Biochemist: The target is a NirD/YgiW/YdeI family stress tolerance protein from Thioalkalivibrio sp., or possibly one domain of it: MTKTNALILTSLLALSAAAPLHADDATTKTVGEVYEERAALEGQQVMVQGEVVKVNAGIMQRNFIHVQDGSGDVLHETNNLVITSQDVAAVGDSVHVTGTVVVDHDLGFGYFYPVLVEEASVTVAE

The starting design is a helical minibinder of 81 residues: QTVREIKEELSAEVYTEGAKFMSEKKQENLVKQFNYLIEEFGLTDEDALIMLEQLRKYMKQGNAEAMFLYLFQVKEELKNQ

Predicted starting complex, target first:
């Protein structure tokens, strides 16, 4: 028991030095780049900076946050990135978002996200 | 209030109030999804009413996305029971 805990703590310290490694693991992308490169980004961490334009808060304990950064194409609907998070944000906030790219997320019955950033950390920049 | 009555009420409200902000296709899909959850998972009158009341909240806001997200998350929770 005690020896196992020590190994876990040692492994955790080596792996949980997240601050130095966390920044190196996430790739900074624009909203438009996330859409364009989504097949390559699937399952990977991205960081996106933008403005919150819509929030559906507290849907079964998850927030669905819409972020735009001026990139992408309104006509092709690639200008609006949907984020899921337990973090709070408000419409008008400037945010830094880090999370995992999910591609072709189908809710069933006609609601579909070509790309989503799931389980994101959302930090208000101001 | 029975499951049958609850299904009829949701359908009527989606095709009237929901029509103000959802396409006909989305209205049909929402009703289908609601009915599917009740039948597939054998929901009680009480559980069906809880879903109806929550959907009414989102429908009052004109928020189709929230309605679909809610039903999707309910489905995921029911699958894990």
């Amino acid at each position: 028991m005690t020896k196992t805990n020590a190994l876990i703590l040692t492994s955790l310290l080596a792996l949980s030095a997240a601050a130095p490694l966390h920044a190196d693991d996430a790739t900074t992308k624009t909203v438009g780049e996330v859409y364009e490169e989504r097949a390559a980004l699937e399952g990977q961490q991205v960081m996106v900076q933008g403005e919150v334009v819509k929030v559906n808060a507290g849907i079964m304990q998850r927030n669905f946050i819409h972020v735009q950064d001026g990139s992408g194409d309104v006509l092709h609907e690639t200008n609006n990135l949907v984020i899921t998070s337990q973090d709070v944000a408000a419409v008008g906030d400037s945010v830094h978002v880090t999370g995992t790219v999910v591609v072709d997320h189908d809710l069933g019955f006609g609601y579909f996200y070509p790309v989503l950033v799931e389980e994101a950390s959302v930090t208000v920049a101001e | 209030q029975t499951v049958r009555e609850i299904k009829e009420e949701l359908s009527a409200e989606v095709y009237t109030e929901g029509a103000k902000f959802m396409s006909e296709k989305k209205q049909e899909n929402l009703v289908k999804q609601f009915n599917y959850l009740i039948e597939e998972f054998g929901l009680t009158d009480e559980d069906a009413l809880i879903m109806l009341e929550q959907l009414r909240k989102y429908m009052k806001q004109g928020n189709a996305e929230a309605m679909f997200l809610y039903l999707f998350q309910v489905k995921e929770e029911l699958k894990n029971q």

Where do they meet?

Structural biologist: The site spans target strands carrying Lys54, Asn56, Ile59, Phe64, His66, Leu107, Tyr111 and Tyr113, and loops carrying Met60 and Phe109. The binder's second helix lies against Phe109 and Tyr111, while its fourth meets both polar and hydrophobic residues. All the structures and outcomes here are computed, not measured.

Biochemist: The first candidate is E17I. The binder's Glu17, in helix 1, has no steady contact with the target. What happens?

Structural biologist: Predicted binding is about the same, so the starting design remains the incumbent. Ile17 makes no lasting contact either.

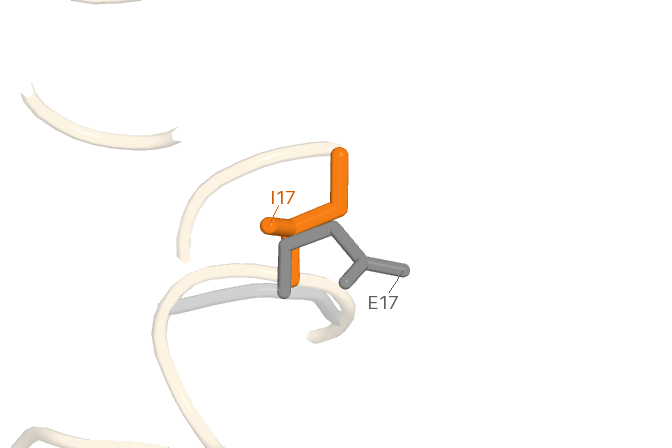
E17I, with no target residue near enough to draw; close-ups show the old side chain in gray, the new in orange and target residues in blue. Here and below, any dashes link polar atoms that lie close in one sampled model; some don't hold up in repeat predictions, and the text doesn't count them.

Biochemist: What about K57E? The binder's Lys57, in helix 3, is also off the interface.

Structural biologist: It is expected to help, and becomes the incumbent. Glu57 stays clear of the target, but the pose shifts. The target's Lys54 exchanges a salt bridge with binder Glu65 for a hydrogen bond with Asn63, and binder Phe68 gains contact with target Phe109. Any benefit of the charge reversal seems indirect.

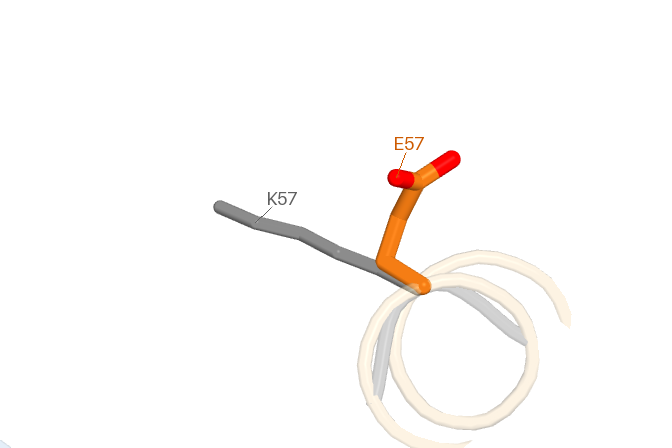
K57E, with the old binder laid onto the new pose and no target residue close enough to show.

Biochemist: Then E65Y+L69Y, in helix 4. Glu65 hydrogen-bonds to the target's Asn56, His66 and Tyr113, and Leu69 rests against its Ile59, Phe64 and Leu107.

Structural biologist: Predicted affinity is far lower, and the binder can no longer be placed with confidence. Losing the carboxylate could break the polar network, and a tyrosine could crowd the leucine's hydrophobic patch. Either or both may be responsible.

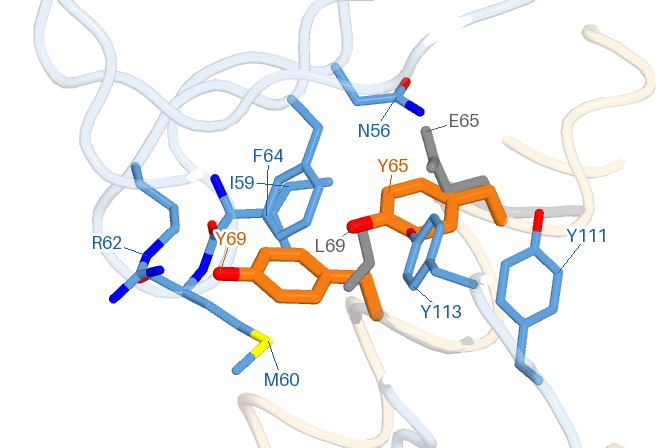
E65Y+L69Y laid onto the earlier pose, near target Asn56, Ile59, Phe64, Tyr111 and Tyr113.

Biochemist: And N29E+F68M? The binder's Asn29, in helix 2, touches target Phe109 and hydrogen-bonds to its backbone. Phe68 contacts Phe109 and Tyr111.

Structural biologist: The calculation disfavors the pair. Both new side chains reach the same partners, but the backbone hydrogen bond is gone. Glutamate lacks asparagine's donor group and methionine lacks a ring, so either could contribute.

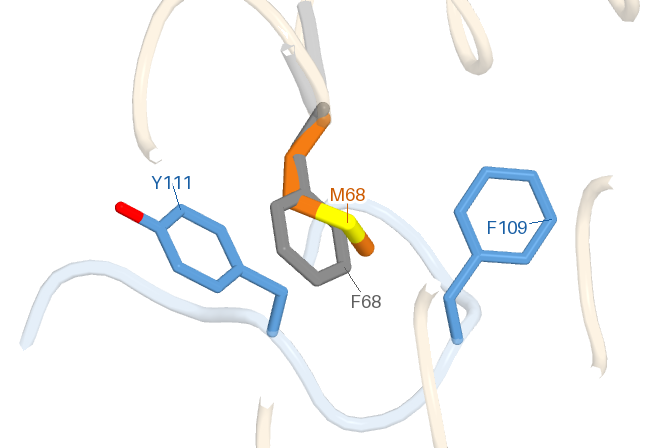
F68M beside target Phe109 and Tyr111.

Biochemist: How does L69V fare, shortening the side chain that meets the target's Ile59, Phe64 and Leu107?

Structural biologist: It is predicted to impair binding severely. Valine reaches the same residues, though other contacts rearrange and binder Asn63 loses its hydrogen bond to target Lys54. Valine probably fills the space less well, and its beta branch is less suited to a helix.

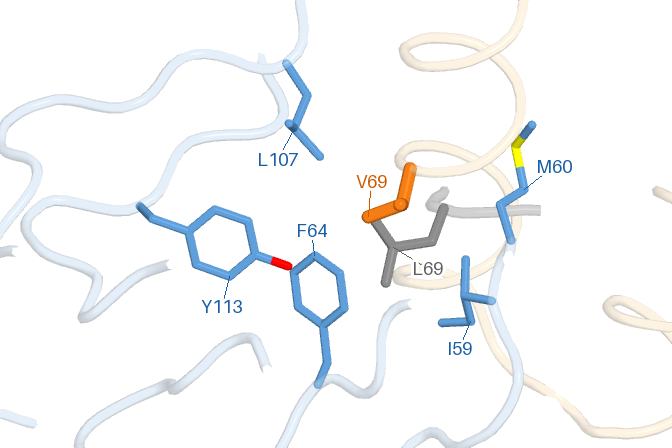
L69V among target Ile59, Met60, Phe64, Leu107 and Tyr113.

Biochemist: Take N29K+L69F, replacing the asparagine bonded to the target's Phe109 backbone and the leucine on that hydrophobic patch.

Structural biologist: Predicted binding is much weaker, with no reliable pose. The substitutions can't be separated, but alongside the tyrosine and valine candidates, this suggests that position 69 needs leucine's shape as well as its hydrophobicity.

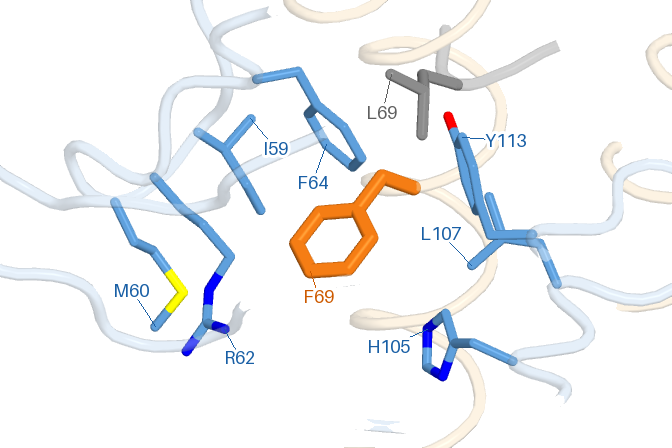
L69F near target Ile59, Met60, Phe64, Leu107 and Tyr113.

Biochemist: F68Y adds a hydroxyl to the binder ring that touches target Phe109 and Tyr111. Does that matter?

Structural biologist: Predicted affinity is essentially unchanged, and the incumbent stays. Tyrosine keeps both contacts, although binder Lys75 loses touch with Phe109. There appears to be room for the hydroxyl, but no reward for it.

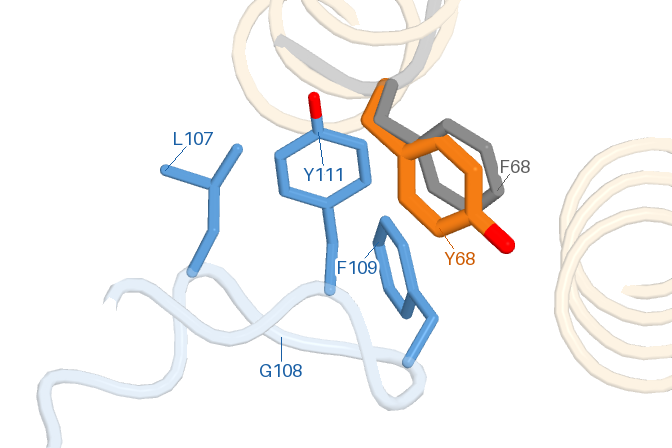
F68Y with target Leu107, Gly108, Phe109 and Tyr111.

Biochemist: What of Y58W? Tyr58, in the binder's helix 3, only grazes target Ile59.

Structural biologist: It is expected to hurt badly. Tryptophan does settle against Ile59, but the pose moves, and binder Asn29, Asn63 and Glu65 lose hydrogen bonds to the target's Phe109 backbone, Lys54 and His66, respectively. The larger ring seems to gain its contact by pushing the polar groups out of alignment.

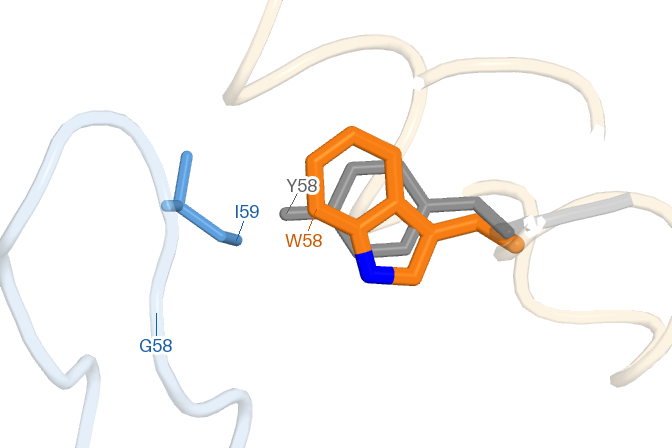
Y58W by target Gly58 and Ile59, with the old binder laid onto the new pose.

Biochemist: And F68L, at the ring against the target's Phe109 and Tyr111?

Structural biologist: The calculation strongly disfavors it. Leucine keeps Tyr111 but no longer reaches Phe109. Since tyrosine is tolerated and the methionine-containing pair is disfavored, a flat aromatic side chain probably fits best beside these target rings.

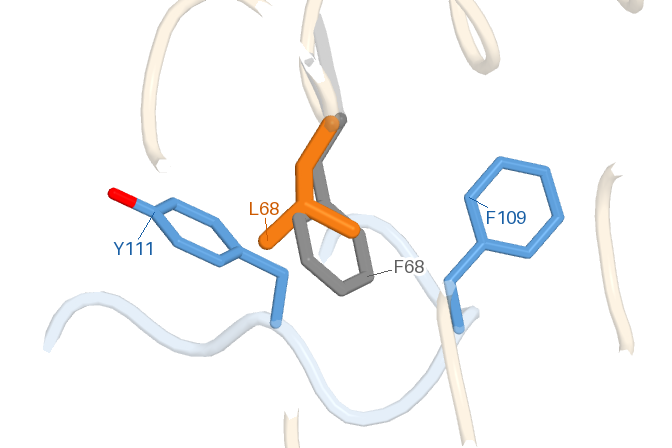
F68L next to target Phe109 and Tyr111.

Biochemist: Now E17I+Q33L. The binder's Glu17 has no steady partner, while Gln33, in helix 2, lies against target Phe109.

Structural biologist: Predicted affinity is higher, and both substitutions enter the incumbent alongside K57E. Ile17 remains off the interface and Leu33 keeps the Phe109 contact. Binder Lys32 and Tyr36 join it there as Phe68 and Lys75 let go, while Phe72 gains target Tyr111 and Leu69 loses Leu107. Leucine plausibly suits a phenyl ring better than a polar amide does. E17I made little difference earlier, which points toward Q33L, but Q33L isn't tested alone.

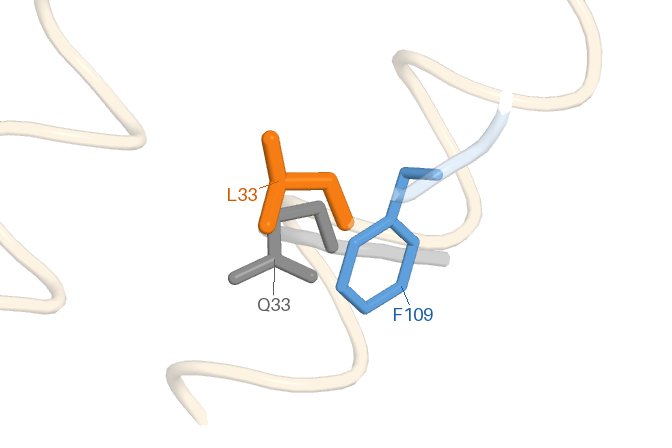
Q33L against target Phe109.

Biochemist: What does D47E do? Asp47, in the binder's helix 3, makes no lasting target contact.

Structural biologist: It is predicted to improve binding, so it joins the incumbent. Glu47 has no steady target partner either, and the contacts don't explain the gain. Glutamate generally suits helices better than aspartate, which might steady the binder.

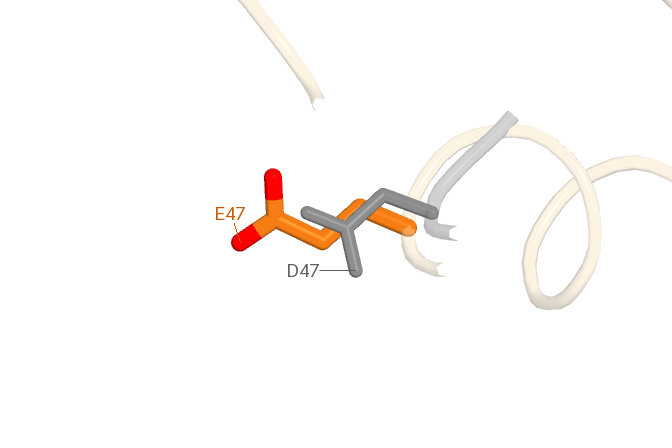
D47E, with no target residue within drawing range.

Biochemist: Consider Y36Q+A66I. The binder's Tyr36 contacts target Phe109, and Ala66, in helix 4, just brushes Asn56 and Ile59.

Structural biologist: The calculation finds little difference, so neither is carried forward. Gln36 still meets Phe109, and Ile66 makes fuller contact with Asn56 and Ile59. Both may be harmless, or a gain at one may offset a loss at the other.

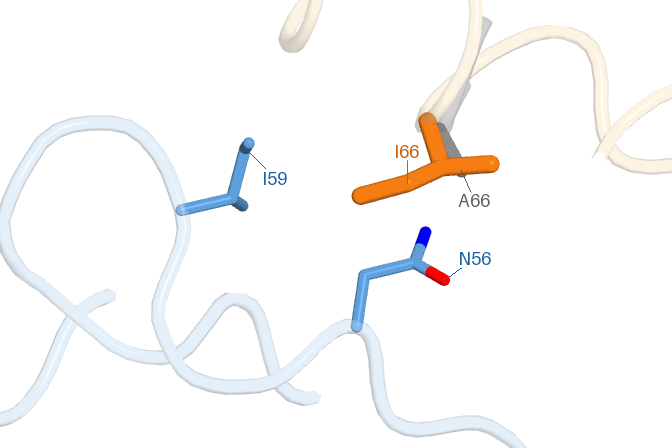
A66I beside target Asn56 and Ile59.

Biochemist: And A66N, at that same alanine on the edge of the target's Asn56 and Ile59?

Structural biologist: Predicted binding is far weaker, and no trustworthy pose emerges. Size alone is an unlikely cause, since isoleucine fits in the previous pair. A polar amide may be poorly satisfied next to Ile59, and asparagine is a weak helix former.

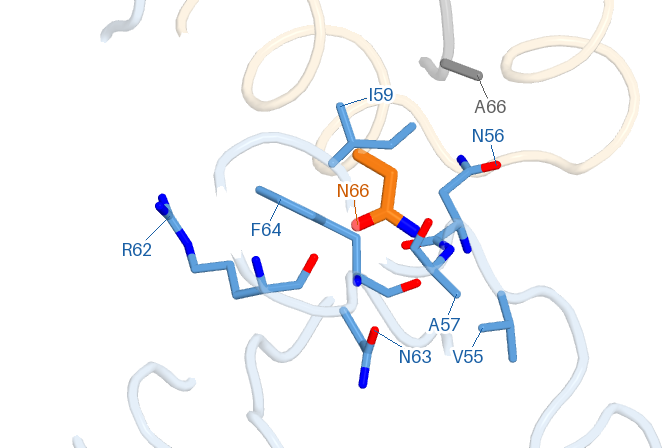
A66N laid onto the earlier pose, near target Val55, Asn56, Ala57, Ile59 and Phe64.

Biochemist: How about F72W? Phe72, in the binder's helix 4, touches the target's Met60, Leu107, Gly108 and Tyr111.

Structural biologist: That is expected to hurt considerably. Tryptophan retains only Leu107, and binder Glu65 stops packing against target His66. The bigger indole probably can't sit where the phenyl ring bridges both target loops.

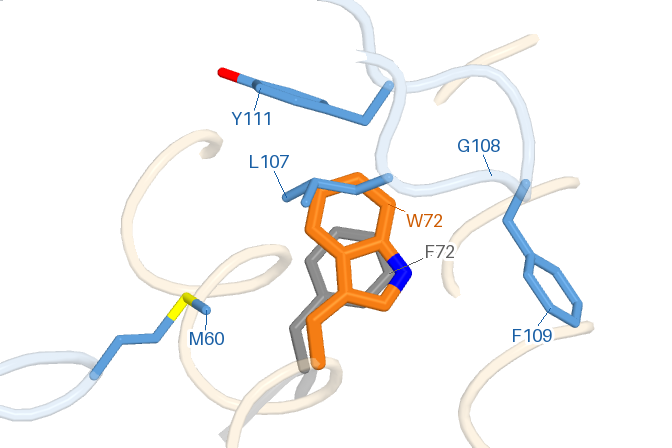
F72W with target Met60, Leu107, Gly108, Phe109 and Tyr111.

Biochemist: Then N29L, at the binder residue that both touches target Phe109 and hydrogen-bonds to its backbone?

Structural biologist: Predicted affinity drops sharply. Leu29 has no steady target contact, and binder Lys32 and Leu33 also lose Phe109, which instead meets Phe68 and Leu71. Leucine's side chain can't form that hydrogen bond, which likely holds the target loop against helix 2. The disfavored pairs with glutamate or lysine here fit that reading.

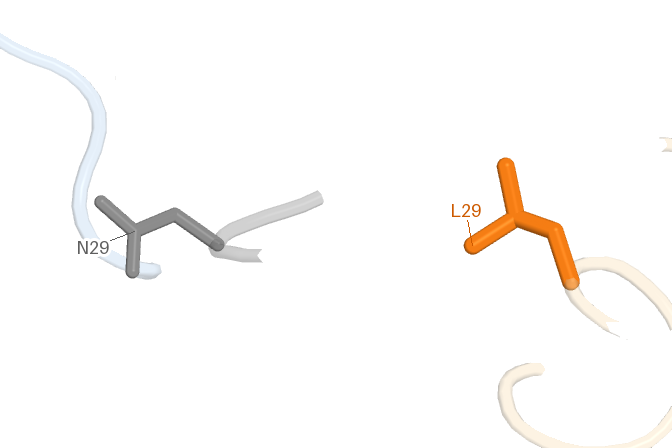
N29L, with the old binder laid onto the new pose and no target residue near enough to draw.

Biochemist: And V14I? Val14, in the binder's helix 1, has no steady target partner.

Structural biologist: Predicted binding holds about level, and the incumbent stands. Ile14 also stays off the target. Binder Leu69 picks up target Met60, with no evident benefit.

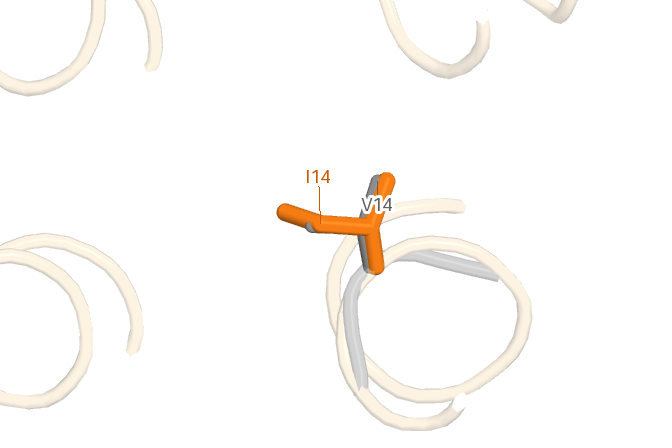
V14I, with the old binder laid onto the new pose and no target residue in range.

Biochemist: Which design comes out best overall?

Structural biologist: The one carrying E17I+Q33L+D47E+K57E. Its predicted binding is far stronger than the starting design's, and its interface is modelled with confidence. Its sequence is: QTVREIKEELSAEVYTIGAKFMSEKKQENLVKLFNYLIEEFGLTDEEALIMLEQLREYMKQGNAEAMFLYLFQVKEELKNQ

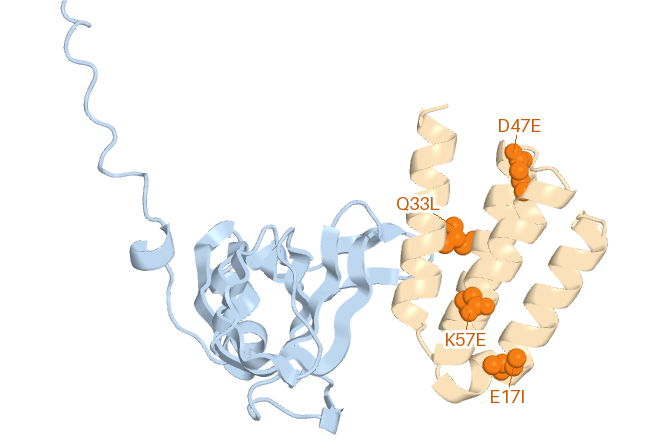
The whole final complex, with the target in pale blue, the binder in pale orange and side chains that differ from the start as orange spheres.

Biochemist: So what does this target want from a binder?

Structural biologist: The predictions favor a polar network next to closely fitted hydrophobic side chains. Binder Asn63 hydrogen-bonds to the target's Lys54 and Asn56, Glu65 to its Asn56, His66 and Tyr113, and Gln73 to its Met60 backbone, though none of these binder residues is varied alone. In helix 4, the preference is for leucine at 69 against target Ile59 and Phe64, phenylalanine or tyrosine at 68 against Tyr111, and phenylalanine at 72 between the loops. In helix 2, it is for Asn29 bonded to the target's Phe109 backbone, probably with leucine at 33 against the ring. Away from the interface, glutamates at 47 and 57 are favored for less certain reasons.

The predictions argue against tryptophan at binder positions 58 or 72, leucine at 68, asparagine at 66, resizing Leu69 or giving up Asn29's hydrogen bond. Extra bulk or hydrophobicity isn't expected to help when it disturbs the existing fit.